Substitutions in a nanobody against an ASCH domain-containing protein

The target is an ASCH domain-containing protein from Candidatus Yanofskybacteria.

Target sequence: MKRLNFVDEALIPIILGKKRITIRKYREGSHDVTFAQILRAEFPCGLGLLIRVTNTPDKTPLKMLSQDTLERDGYANHEEALADLKNFYPYLTMESDVIAISFEPLGYSISFEDQPLIDARDVAFPAW

Starting nanobody, numbered sequentially along the chain: QVQLQESGGGLVQAGGSLRLSCAASGSLDKMSGLGWYRQAPGKQRELLASIILILEWDYADSVKDRFTISRDNAKNTVYLQINSLKPEDTAVYYCNSKRSEGWRRYEDYWGQGTQVTVSS

Backbone model:
């Protein structure tokens, strides 16, 4: 099952419906998810959440994301999204390609064998 | 509060290699981002490589073929392998940690830096 990593603080917004989109920097071969695909959302605390992809994600310049897309990730506008994303992608610009993955939660998954999955020796380019 | 200490710098001839180390006082698992920066005299600090949310790696285009970031959770240490060094790589190299302070709020922690000097 393909996995997406989230910060622990995203768990509550996802559960409450305040976050139904995740925006990632586009890289060829990364975040290759498809409509209706079931993924495991992973949190550093060890909790997992099953999610279903609800769009057909495609690379898009950040400036071209719709207002609805931004609001479903909890951003008021493109500038807010860029400022937040630059915490992780410092070279990101409004012209940079991103991929917006829309999803819905299906249920909880608790991993007992997946801890810790965070050893850099285990993965060259992890699935997101 | 996180404390970071870099080591492994030094003088090296062009074409050489070094491995920089960054020892952290806090668990690396609680860091939202880990990165290496450098600053040459008279220039702005530039990002070289980062680890994002444990499992995503990113590199500046200028170094992506020569530099590799990695981490060892058992030693609470982040590494930067720097190969095929050129005189223009001469700089102070800094380790950075980005720790969450709440939803979409982050604090940067910096080491004191380690000098890398590349002679022709």
């Amino acid at each position: 099952m393909k996995r997406l990593n989230f910060v622990d603080e995203a768990l509550i917004p996802i559960i409450l419906g305040k976050k139904r989109i995740t925006i990632r920097k586009y890289r060829e071969g990364s975040h290759d998810v498809t409509f209706a695909q079931i993924l495991r959302a992973e949190f550093p605390c060890g909790l997992g959440l099953l999610i279903r992809v609800t769009n057909t994600p495609d690379k898009t310049p950040l400036k071209m994301l719709s207002q609805d897309t931004l609001e479903r990730d909890g951003y008021a506008n493109h500038e807010e999204a860029l400022a937040d994303l630059k915490n992780f992608y410092p070279y990101l610009t409004m012209e940079s390609d991103v991929i917006a993955i829309s999803f819905e939660p299906l249920g909880y998954s608790i991993s007992f064998e997946d801890q810790p999955l965070i050893d850099a020796r285990d993965v060259a380019f992890p699935a997101w | 509060q996180v404390q970071l200490q870099e080591s492994g710098g030094g003088l090296v001839q062009a074409g050489g290699s070094l491995r920089l180390s960054c020892a952290a006082s806090g668990s690396l698992d609680k860091m939202s981002g880990l990165g290496w920066y450098r600053q040459a005299p008279g220039k702005q600090r530039e990002l070289l490589a980062s680890i994002i949310l444990i499992l995503e790696w990113d590199y500046a285009d200028s170094v992506k073929d020569r530099f590799t970031i990695s981490r060892d959770n058992a030693k609470n240490t982040v590494y930067l392998q720097i190969n095929s060094l050129k005189p223009e790589d001469t700089a102070v190299y800094y380790c950075n940690s980005k720790r969450s302070e709440g939803w979409r709020r982050y604090e940067d922690y910096w080491g004191q830096g380690t000098q890398v000097t590349v002679s022709s």

All structures and effects described here come from computation, and none has been measured experimentally.

1. The binder substitution p.Ser32Val, in CDR1, improves predicted binding. Serine touches only target Phe88, while valine also reaches target Val7, plausibly suiting this nonpolar spot better. The binder repositions, and its Lys30 gains a salt bridge to target Glu9. Val32 is carried forward.

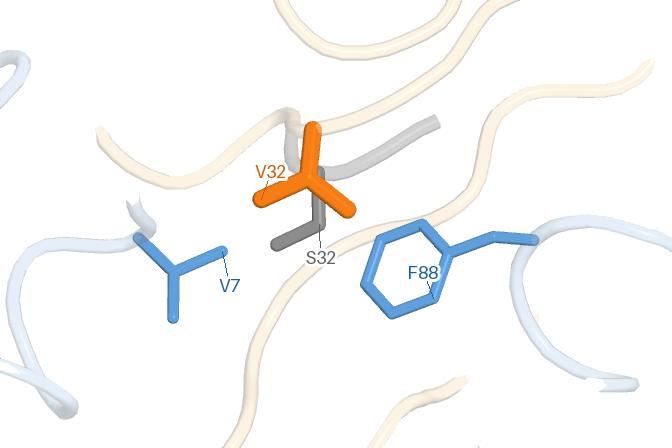
Binder p.Ser32Val beside target Val7 and Phe88, with the old side chain gray, the new one orange and target residues blue. The close-ups each come from a single predicted structure, whose polar contacts are dashed; the description keeps to bonds found in a majority of the models.

2. With p.Lys30Arg + p.Gly33Asn + p.Asp58Glu, the modelled interaction gets stronger. In CDR1, Arg30 pairs with target Asp8 as well as Glu9, and Asn33 hydrogen-bonds to the backbone of target Phe88, where glycine made no lasting contact. In CDR2, the longer Glu58 keeps the salt bridge to target Lys25 and also lies against it. The binder moves too, so the contributions cannot be separated. All three substitutions are kept.

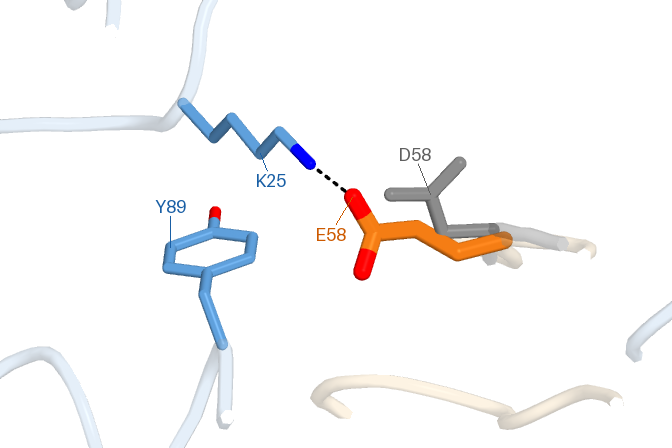
Binder p.Asp58Glu with target Lys25 and Tyr89.

3. In CDR3, p.Arg104Trp is expected to reduce affinity. Arginine forms salt bridges with target Asp73 and Asp84 and hydrogen bonds to Tyr75 and the nearby backbone. Tryptophan occupies the same area without those bonds, suggesting that bulk cannot replace positive charge in this acidic patch. Arg104 stays.

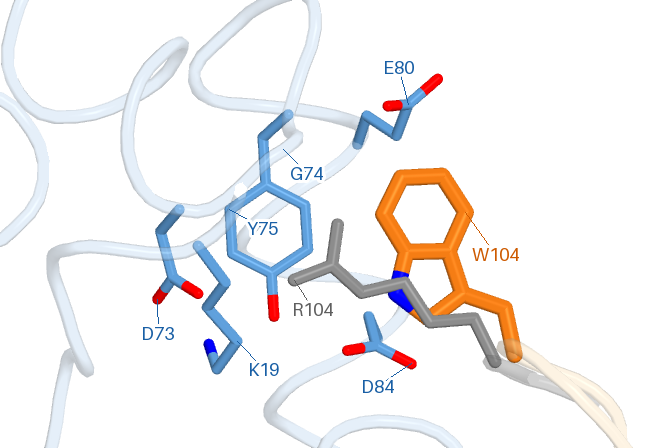
Binder p.Arg104Trp among target Asp73, Tyr75, Glu80 and Asp84.

4. Spanning all three CDRs, p.Arg30Thr + p.Val32Phe + p.Leu53Thr + p.Arg104Tyr is predicted to destabilize the complex greatly. Thr30 loses the salt bridges to target Asp8 and Glu9, Tyr104 loses those to target Asp73 and Asp84, and Thr53 lacks leucine's backbone hydrogen bond to target Asn5. Lost charge pairing at two sites is a likely cause, though no substitution is isolated. The set is dropped.

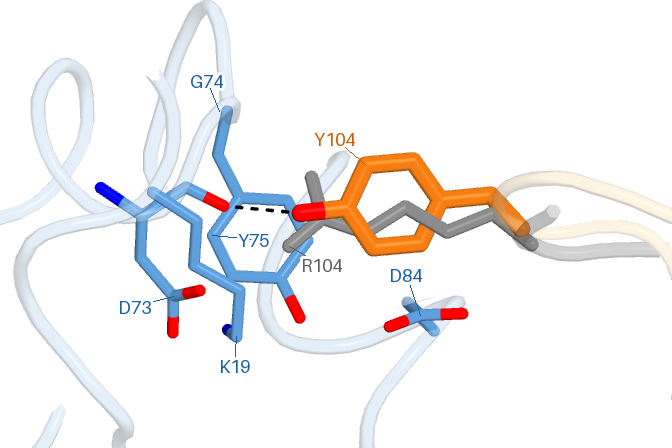
Binder p.Arg104Tyr near target Asp73, Tyr75 and Asp84.

5. The design with p.Leu55His, in CDR2, is predicted to bind better. Leucine rests against target Asn5, which histidine only grazes. The binder resettles and loses other contacts, including that between its Asp29 and target Pro44, so the contacts do not explain the gain. This becomes the best design so far.

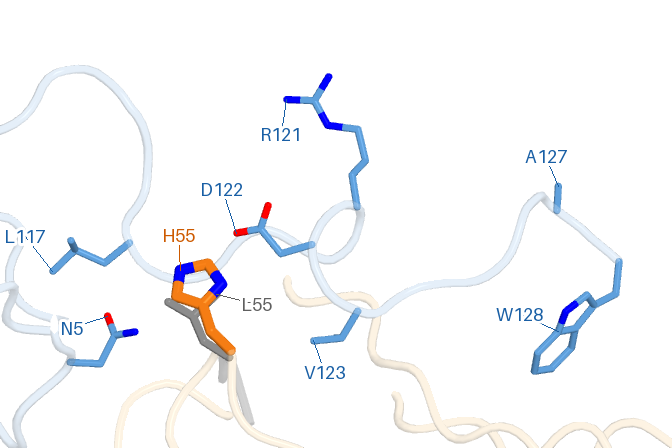
Binder p.Leu55His with target Asn5, Arg121, Asp122 and Trp128.

6. Next door, p.Ile54Phe leaves predicted binding essentially unchanged. The side chain exchanges contact with target Asn5 for contact with target Pro44, apparently an even trade. Ile54 is retained at this step.

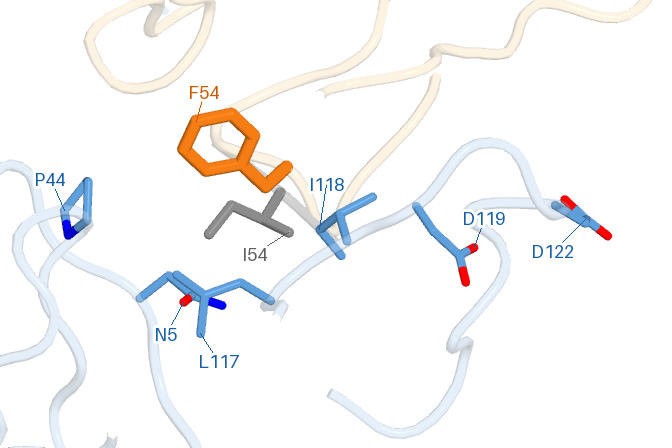
Binder p.Ile54Phe with target Asn5, Pro44 and Ile118.

7. After p.Leu28Pro + p.Ile52Leu + p.Tyr106His, one in each CDR, the modelled interaction gets much weaker. His106 hydrogen-bonds to target Asn87 in place of tyrosine's bond to Asp84. Leu52 still meets target Phe88 and Tyr89, but the binder moves and its Leu53 leaves target Asn5 and Phe88. Binder position 28 has no persistent contact either way, although proline could alter the loop's shape. None of the three is kept.

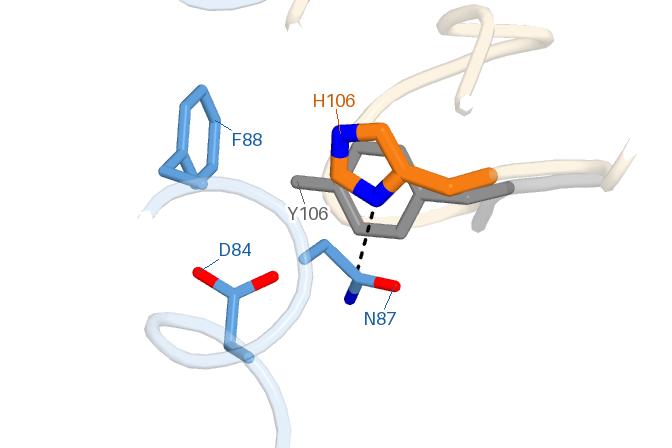
Binder p.Tyr106His beside target Asp84, Asn87 and Phe88.

8. The CDR2 substitution p.Glu56Phe reduces predicted binding. Glutamate makes a salt bridge to target Arg27 and hydrogen bonds to target His31 and Tyr89, whereas phenylalanine merely leans on Arg27. This polar site seems to need the carboxylate's charge and hydrogen-bond acceptors, so Glu56 stays.

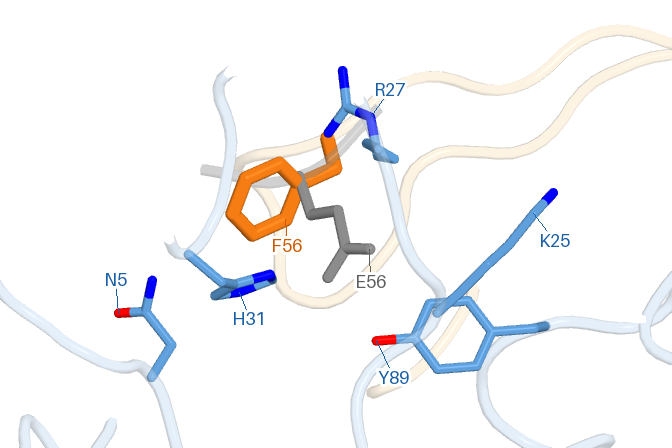
Binder p.Glu56Phe among target Arg27, His31 and Tyr89.

9. The combination p.Tyr59Met + p.Gly102Thr + p.Arg104Leu, in CDR2 and CDR3, is expected to reduce affinity sharply. The variant cannot be placed reliably on the target, so its contacts are unknown. Beforehand, binder Tyr59 and Gly102 make little or no contact, which leaves the removal of Arg104 from the target's acidic patch as the main suspect. The best design so far stands.

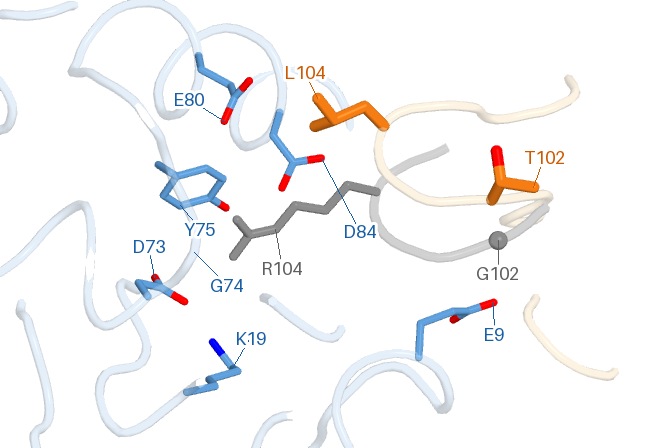
Binder p.Gly102Thr + p.Arg104Leu with target Glu9, Asp73, Tyr75 and Asp84.

10. Together, p.Ile52Asn + p.Ile54Phe + p.Trp57Thr + p.Trp103Tyr are predicted to stabilize the complex. As the binder reorients, Asn52 in CDR2 adds a hydrogen bond to the backbone of target Phe88, and Phe54 reaches target Arg24 and Phe88 as well as Asn5. Smaller residues preserve the contacts of both tryptophans: Thr57 bonds through its backbone to target Arg27, and Tyr103 in CDR3 covers target Glu9, Ala10 and Pro13. Phe54 alone was neutral in step 6, so any benefit from it probably depends on the accompanying changes. All four are carried forward.

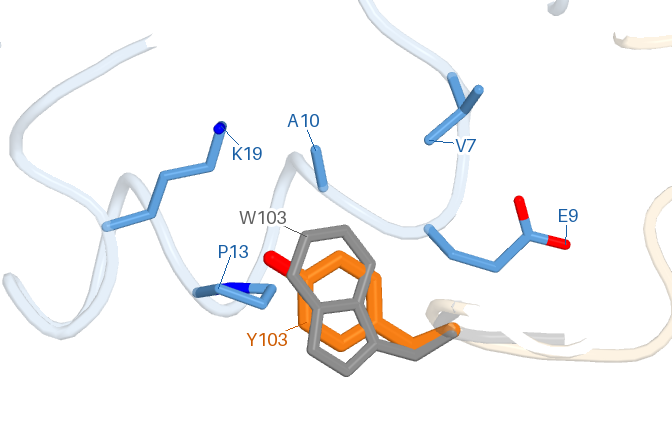
Binder p.Trp103Tyr against target Glu9, Ala10 and Pro13.

11. With p.Asp29Asn + p.Ser50Thr + p.Asn52Ser, in CDR1 and CDR2, the nanobody is predicted to bind worse. Its Asn29 and Thr50 still touch target Pro44 and Pro90, respectively. However, Ser52 loses the hydrogen bond to the backbone of target Phe88, perhaps because it is too short, and binder Asn33 loses its bond to the backbone of target Asn87. These losses may explain the decline, and the set is discarded.

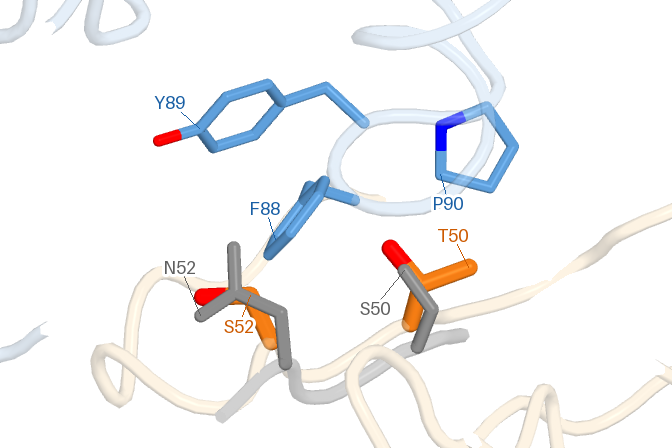
Binder p.Ser50Thr + p.Asn52Ser beside target Phe88, Tyr89 and Pro90.

12. Back in CDR3, p.Arg104Lys makes no appreciable difference to predicted affinity. Lysine keeps the salt bridge and backbone hydrogen bond to target Asp73. It gives up the salt bridge to target Asp84 and the hydrogen bond to Tyr75, but also avoids arginine's close approach to the like-charged target Lys19. Set against step 3, this suggests that positive charge matters more than the exact side chain. Arg104 is retained.

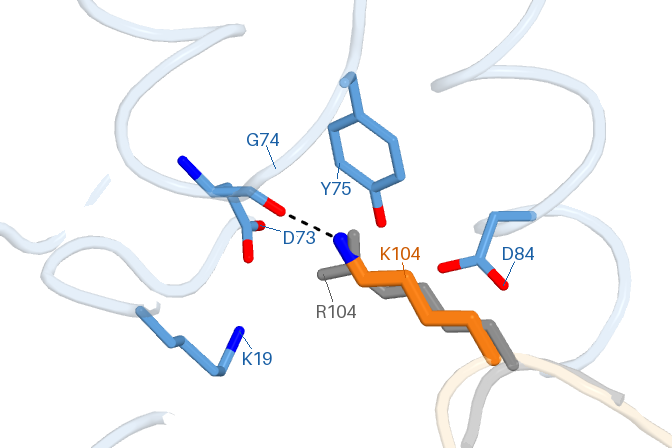
Binder p.Arg104Lys among target Lys19, Asp73, Tyr75 and Asp84.

13. For p.Leu53Pro + p.Phe54Leu + p.Tyr106Val, predicted binding is greatly reduced. The binder sits differently, with its two CDR2 residues abandoning their earlier partners for target Phe125 and Val123. In CDR3, Val106 lacks tyrosine's hydrogen bond to target Asp84 and its contact with Phe88. Removing two aromatic neighbours of target Phe88 may be costly, as may constraining the loop with proline. The substitutions are not kept.

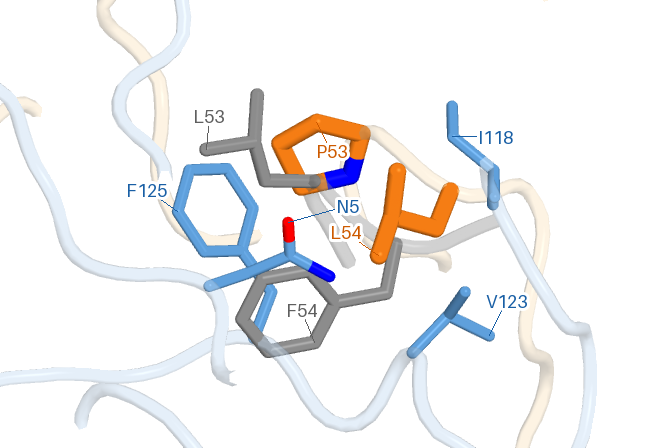
Binder p.Leu53Pro + p.Phe54Leu with target Asn5, Val123 and Phe125, the old binder superimposed on the new pose.

14. Introducing p.Val32Glu + p.Phe54Trp + p.Glu58Val + p.Tyr59Trp into CDR1 and CDR2 makes the modelled interaction far weaker. Binder positions 32 and 54 both lose contact with target Phe88. Val58 cannot form glutamate's salt bridge to target Lys25 or its hydrogen bond to the Tyr91 backbone, while Trp59, like tyrosine, only brushes target Tyr91. Adding charge at a nonpolar site and removing it from a charged one may both contribute. The set is dropped.

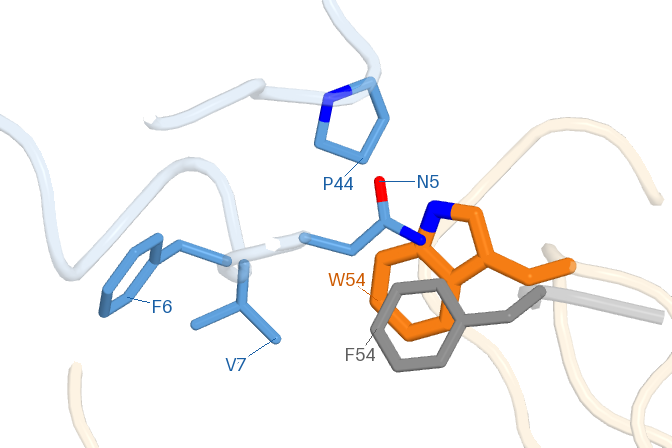
Binder p.Phe54Trp with target Asn5, Phe6 and Pro44, the old binder superimposed on the new pose.

15. The variant p.Arg30Lys + p.Lys98Tyr + p.Arg104His, altered in CDR1 and CDR3, is predicted to bind much worse. Lys30 still pairs with target Asp8 and Glu9, and Tyr98 still touches target Asn87. His104, likely uncharged, hydrogen-bonds to target Asp84 and the Asp73 backbone but forms neither salt bridge. That fits the other results at this position, though the accompanying substitutions may share the blame. None is carried forward.

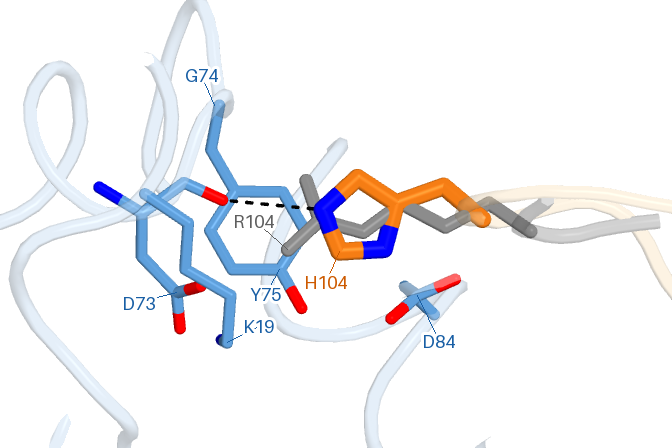
Binder p.Arg104His near target Asp73, Tyr75 and Asp84.

The overall best design comes from step 10 and is predicted to bind far better than the starting nanobody, with a confidently modelled interface. It carries p.Lys30Arg + p.Ser32Val + p.Gly33Asn + p.Ile52Asn + p.Ile54Phe + p.Leu55His + p.Trp57Thr + p.Asp58Glu + p.Trp103Tyr.

Final sequence: QVQLQESGGGLVQAGGSLRLSCAASGSLDRMVNLGWYRQAPGKQRELLASINLFHETEYADSVKDRFTISRDNAKNTVYLQINSLKPEDTAVYYCNSKRSEGYRRYEDYWGQGTQVTVSS

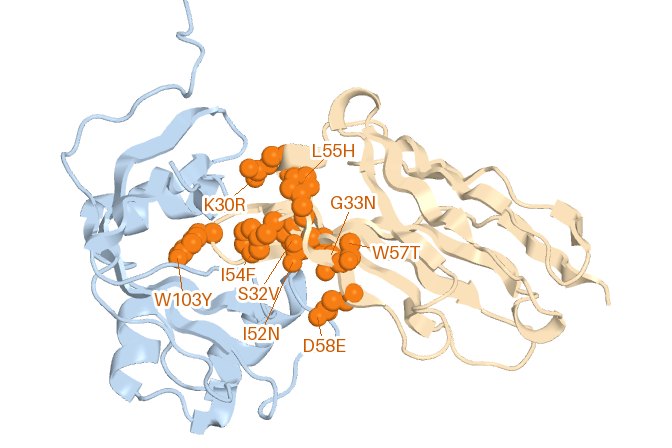
The whole final complex, with the target pale blue, the binder pale orange and side chains that differ from the start as orange spheres.

The predictions favor a binder that surrounds target Phe88 with nonpolar and aromatic side chains, here Val32, Phe54 and Tyr106, while its Asn33 and Asn52 hydrogen-bond to the target backbone there. Around this centre they favor matched charges: binder Arg30 against target Asp8 and Glu9, arginine or lysine at binder 104 against target Asp73, binder Glu58 against target Lys25, and binder Glu56 among target Arg27, His31 and Tyr89. Histidine is preferred to leucine at binder 55, for unclear reasons.

Single substitutions support the preferences at binder positions 32, 55, 56 and 104, while the rest are inferred from combined changes. The predictions disfavor an uncharged residue at 104, hydrophobic replacements for the glutamates at 56 and 58, and combinations that strip contacts from target Phe88.